A binder to this site on the HPr family phosphocarrier protein from Lentisphaerota faced a problem of mixed chemistry: it had to cover exposed leucine and isoleucine side chains while accommodating the serine, histidine and acidic groups beside them, which are costly to bury without partners. The structures and binding effects reported here, however plausible, were computed and not measured.

The target sequence was: MVAKKVVIKNRAGIHCRPSSAIMAEVDKFPDVSFELRAESGTASMHSILELLALGLQQGDEATLQATGKNEAEAIEIIAAAFEREYDFPPQN

The starting antibody Fv was: VH: DVQLQESGPGLVKPSQSLSLTCTVTGYSLTSNIVLNWIRQFPGNKLEWMGYINFRGSTSYNPSLKSRISITRDTSKNQFFLQLNSVTTEDTATYYCAITKSGSYYWGQGTLVTVSA VL: DIVLTQSPTIMSVSPGEKVTLTCSASSSINRNSLYWYQQKPGSSPKVWIYSTSNRESGVPARFSGSGSGTSYSLTISSMEAEDAASYFCLQEGSLPLTFGGGTKLELK

Numbering ran sequentially along each chain; binder residues are marked VH or VL, and unmarked residues belong to the target. Each variant was made from, and compared with, the best design so far, termed the template.

The first variant was VH Thr99Leu + VL Ser33Ala. The threonine lay against Leu49, while the serine, in CDR-L1, touched His46 and hydrogen-bonded to its backbone. The result was a predicted loss. The leucine reached Glu50 as well as Leu49, but the alanine only grazed His46. The missing hydroxyl offered a likely explanation, although the edits were not separated.

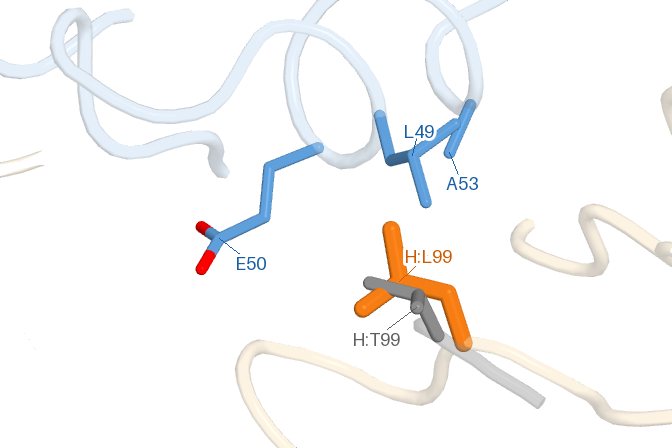
VH Thr99Leu, with the old side chain gray, the new one orange, and target Leu49, Glu50 and Ala53 blue. Here and below, any dashes link polar atoms that lie close in one sampled model; the text counts only contacts that most of the models share.

VL Ser33Asn alone replaced the same partner of His46 with a longer polar group. A large predicted loss followed, and the complex could not be modelled reliably. Polarity was apparently insufficient without serine's size and geometry.

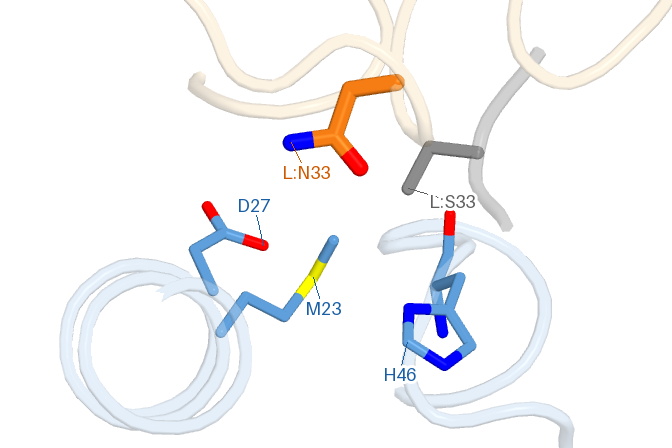
VL Ser33Asn beside target Met23, Asp27 and His46.

VL Ser33Leu exchanged that hydrogen-bonding serine for a branched hydrocarbon. It too produced a large predicted loss, with no dependable binding orientation. Beside the milder result with alanine, this suggested that little room was available near His46.

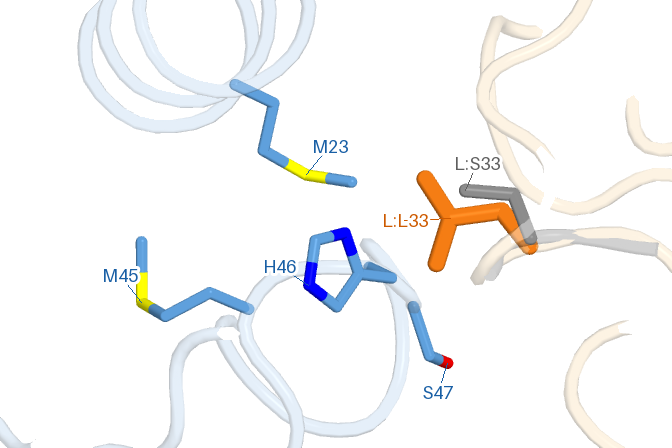
VL Ser33Leu laid onto the template's pose, near target Met45, His46 and Ser47.

In CDR-H1, VH Val34Tyr enlarged a residue that rested on Ala53. The outcome was a predicted loss. Although the tyrosine contacted Leu49, Glu50 and Ala53 and bonded to the Glu50 backbone, VH Thr99 left Leu49 and VH Asn32 lost its hydrogen bond to Ser40. The ring may have made its contacts at its neighbours' expense.

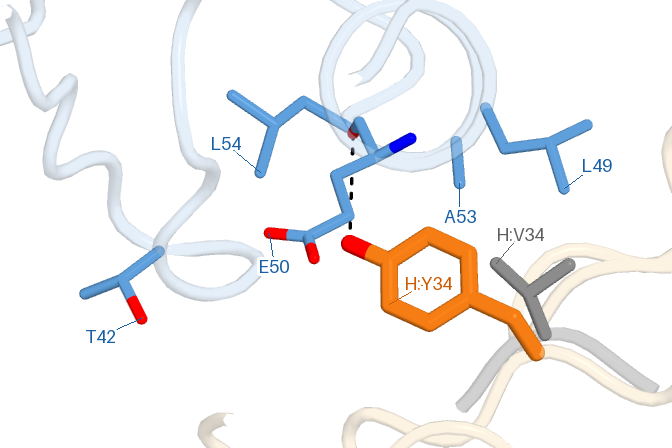
VH Val34Tyr near target Leu49, Glu50 and Ala53, with the old binder laid onto the new pose.

VH Ser59Asn + VL Ser33Lys altered a serine that brushed Cys16 and, again, the serine bonded to His46. The predicted loss was large, and no trustworthy arrangement emerged. The lysine was the likelier cause, given the earlier single edits at that position.

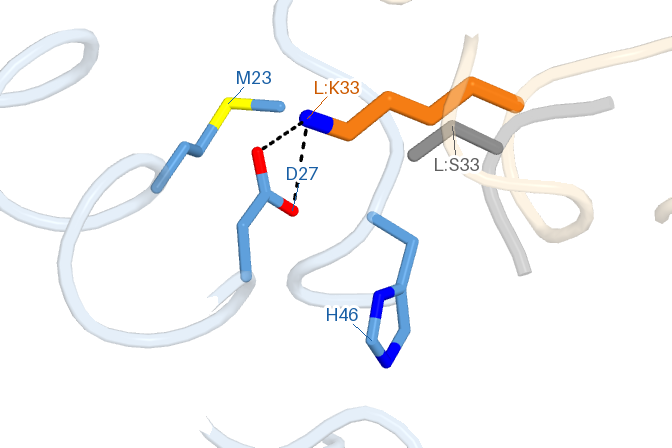
VL Ser33Lys with target Met23, Asp27 and His46.

VH Tyr104Gly + VL Arg31Asn removed a CDR-H3 tyrosine hydrogen-bonded to Ser47 and an arginine that scarcely reached Pro30. This gave a predicted loss. Neither replacement held a persistent contact, and VH Thr99 slipped off Leu49. Losing the tyrosine probably mattered more, since glycine offers neither a hydroxyl nor support for the loop.

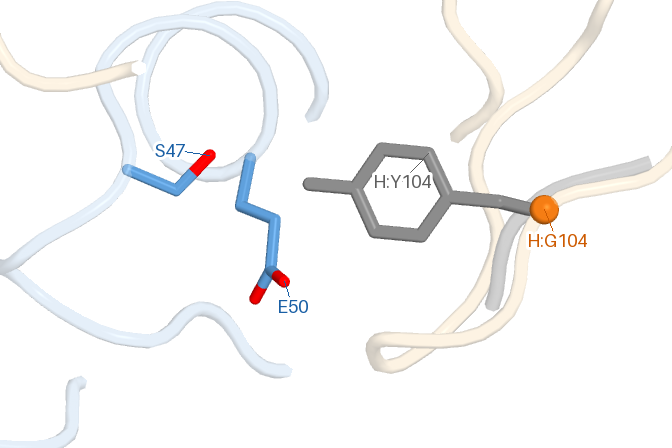
VH Tyr104Gly opposite target Ser47 and Glu50.

In VL Asn32Ser + Glu92Gln, the original asparagine lay against His46. The glutamate, in CDR-L3, hydrogen-bonded to Ser47 and paired backbones with Ile48, but sat near the similarly charged Glu50. The pair brought a large predicted loss and left the binding mode unresolved. Any relief of repulsion was seemingly outweighed, perhaps because Ser47 favored a carboxylate partner, though either edit could have been responsible.

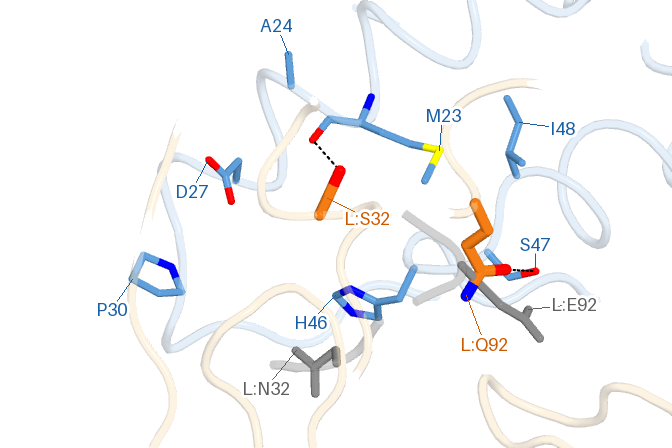
VL Asn32Ser + Glu92Gln near target His46, Ser47 and Ile48.

VH Ser57Asp + VL Asn32Tyr changed a CDR-H2 serine without lasting target contact and the same asparagine beside His46. A predicted gain made this the new template. The tyrosine kept His46 and extended to the strand residues Val32 and Ser33, whereas the aspartate remained unengaged. Broader aromatic packing was the plausible source, although it was not tested alone.

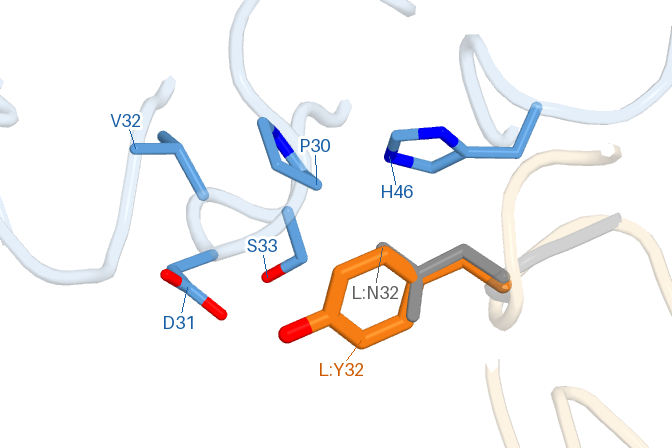
VL Asn32Tyr with target Val32, Ser33 and His46.

VL Tyr35Leu + Gly93His involved marginal contacts, the tyrosine's with Ser47 and Glu50 and the glycine's with Met23 and His46. The variant showed a predicted loss. The histidine gained a hydrogen bond to Asp27, while the leucine had no stable partner. The new bond may not have repaid the removal of the tyrosine or of glycine's conformational freedom.

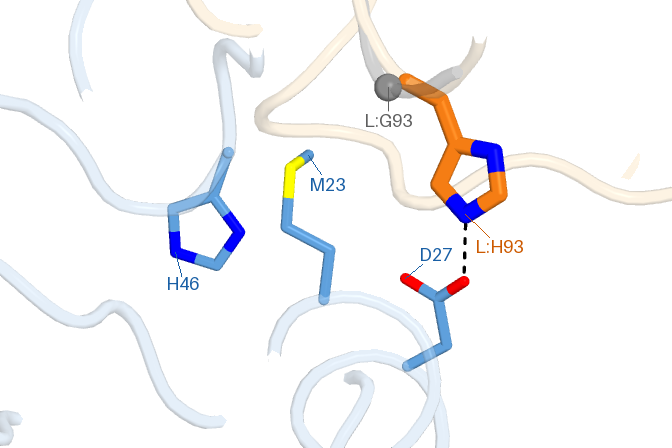
VL Gly93His beside target Met23, Asp27 and His46.

VH Gly102Asp altered a CDR-H3 glycine that, in this template, only skimmed Thr42 and Glu50. It yielded a predicted gain and was carried forward. The new residue formed a backbone-to-backbone hydrogen bond with Thr42, and VH Asn36 met Leu49, although VH Arg55 released the Gly55 backbone. The benefit probably came from loop conformation, since no carboxylate interaction appeared.

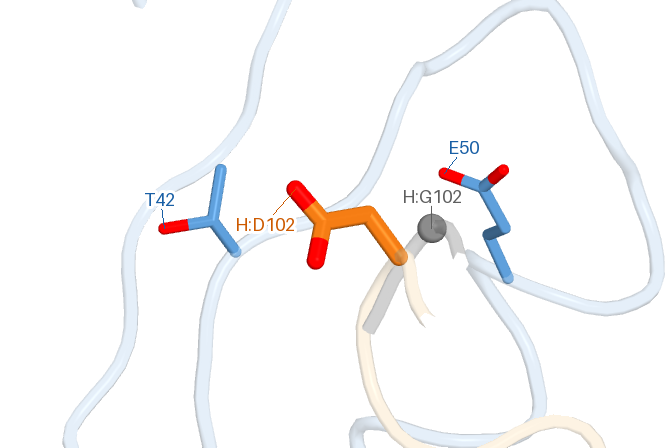
VH Gly102Asp with target Thr42 and Glu50.

The adjacent edit VH Ser101Trp replaced a serine hydrogen-bonded to the Thr42 backbone. A large predicted loss resulted. The indole settled against Ser40 and Gly41, but both the serine's bond and the pairing of VH Asp102 with Thr42 disappeared. Its bulk presumably kept the loop from approaching the strand.

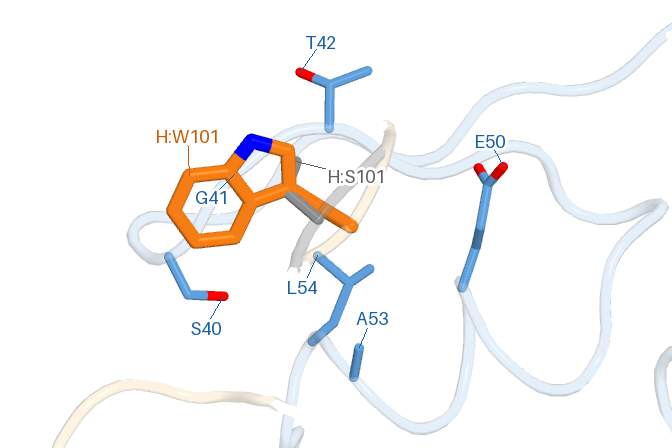
VH Ser101Trp near target Ser40, Gly41 and Thr42.

VH Ile33Leu + Arg55Asp changed an isoleucine in faint contact with Ala53 and an arginine hydrogen-bonded to Gln57. With a predicted gain, this became the template. The leucine remained peripheral, the aspartate had no regular partner, and VH Tyr51 replaced VH Asn36 against Leu49, while VH Ser101 lost its bond to Thr42. These contacts did not readily explain the gain.

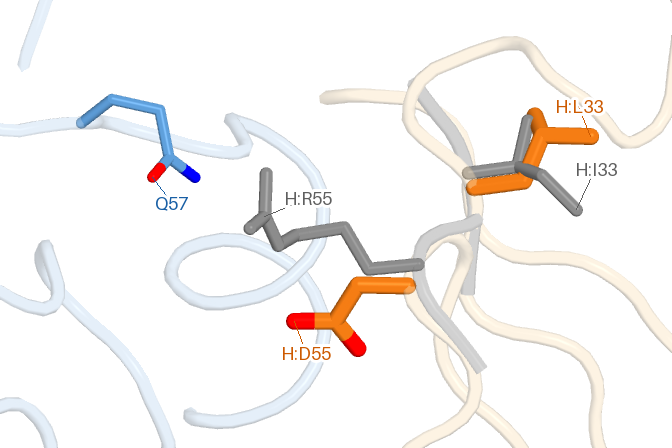
VH Ile33Leu + Arg55Asp with target Gln57.

VH Asn32Pro + Thr99Val replaced an asparagine that touched Ser40 and Leu54, bonding to the latter's backbone, and a threonine lying against Leu49 and Glu50. Predicted binding was essentially unchanged, and the template was retained. The proline kept only Ser40, while the valine added Ala53, so opposing effects may have cancelled.

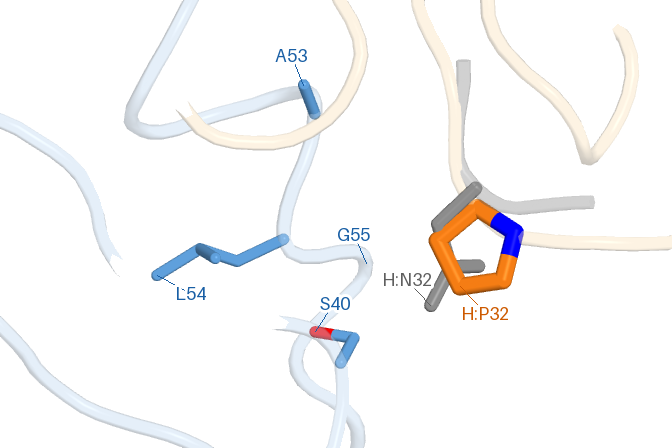
VH Asn32Pro beside target Ser40, Ala53 and Leu54.

In CDR-H2, VH Tyr51Val + Phe54Tyr changed the ring covering Leu49 and Leu52 and the ring resting on Gly55. This too was neutral in the predictions and was not adopted. The valine hardly reached Leu49, but VH Val34 and VH Asn36 now contacted it, and the new tyrosine kept Gly55 while bonding to Gln57. These additions possibly offset the lost packing.

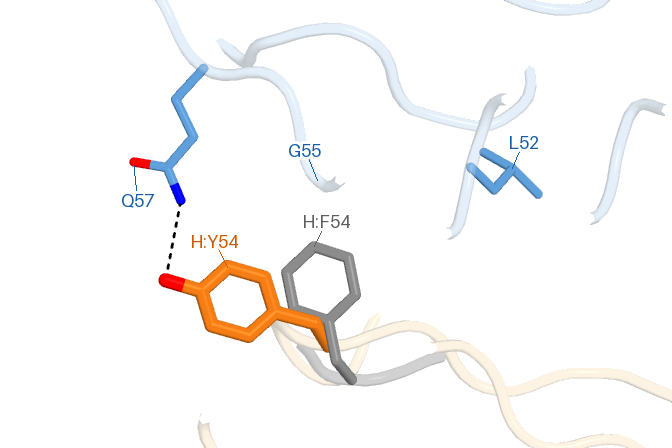
VH Phe54Tyr with target Leu52, Gly55 and Gln57.

VH Phe54His + Ser101Gly altered the same phenylalanine over Gly55 and a serine that now touched Gly41 and bonded to the Ser40 backbone. The combination led to a predicted loss. The histidine made no lasting contact and the glycine only glancing ones, so both the lost ring packing and the missing hydroxyl could have contributed.

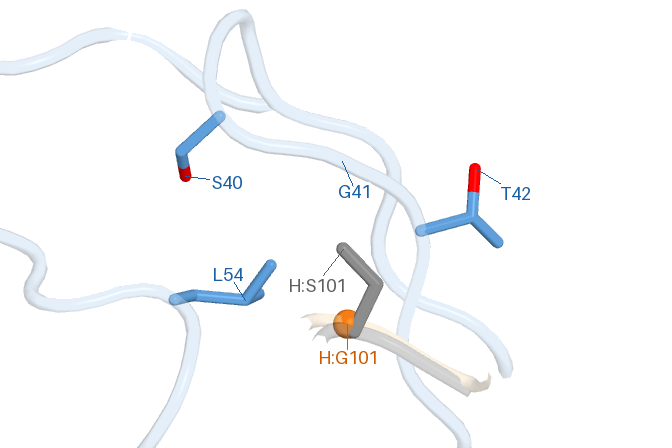
VH Ser101Gly near target Ser40, Gly41 and Thr42.

VH Asp102Trp + VL Leu97Arg replaced the aspartate paired with Thr42 and a CDR-L3 leucine seated against Leu49. Here the result was a predicted loss. The tryptophan preserved the backbone bond and the arginine still reached Leu49, but VH Asn32 lost its bond to Leu54. Placing a charge against hydrophobic Leu49 was a plausible cost, though not an isolated one.

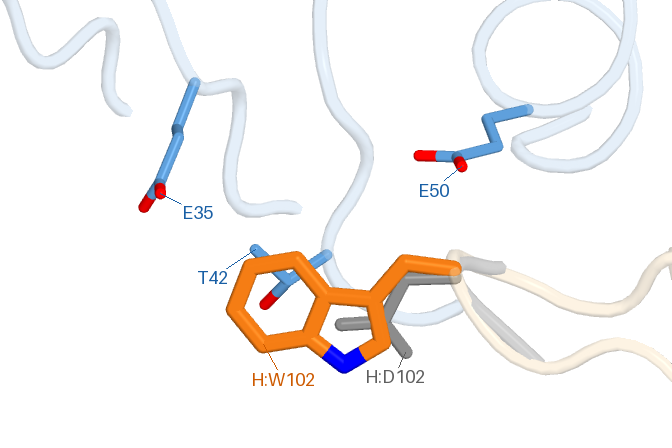
VH Asp102Trp with target Glu35, Thr42 and Glu50.

The best design overall therefore carried VH Ile33Leu + Arg55Asp + Ser57Asp + Gly102Asp and VL Asn32Tyr. It showed a large predicted gain over the start, and its interface was modelled with confidence.

Its sequence was: VH: DVQLQESGPGLVKPSQSLSLTCTVTGYSLTSNLVLNWIRQFPGNKLEWMGYINFDGDTSYNPSLKSRISITRDTSKNQFFLQLNSVTTEDTATYYCAITKSDSYYWGQGTLVTVSA VL: DIVLTQSPTIMSVSPGEKVTLTCSASSSINRYSLYWYQQKPGSSPKVWIYSTSNRESGVPARFSGSGSGTSYSLTISSMEAEDAASYFCLQEGSLPLTFGGGTKLELK

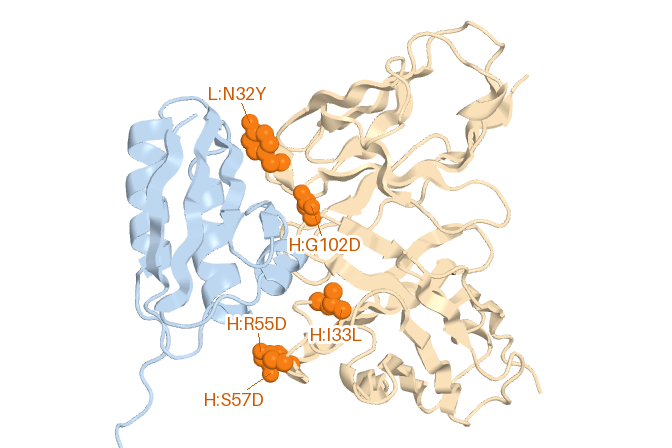
The whole final complex, with the target pale blue, the binder pale orange and the side chains that differ from the start as orange spheres.

Taken together, the predictions favored a hydrophobic centre bordered by closely fitted polar groups. VL Leu95, VL Leu97, VH Val34, VH Tyr51 and VH Thr99 covered Ile48, Leu49, Leu52 and Ala53. Around them, VL Ser33 bonded to the His46 backbone, VL Glu92 to Ser47 and Ile48, and VH Tyr104 and VL Tyr35 to Glu50. At the margins, the favored designs had tyrosine at VL 32, phenylalanine or possibly tyrosine at VH 54, and a small serine at VH 101 beside an aspartate at VH 102 that paired backbones with Thr42.

The clearest things to avoid were larger side chains at VL 33 and bulky aromatics at VH 34 and VH 101. Paired edits also cautioned, less firmly, against removing VH Tyr104, neutralizing VL Glu92 or placing a charge at VL 97. Added contacts did not by themselves bring a predicted gain, particularly where existing hydrogen bonds were given up.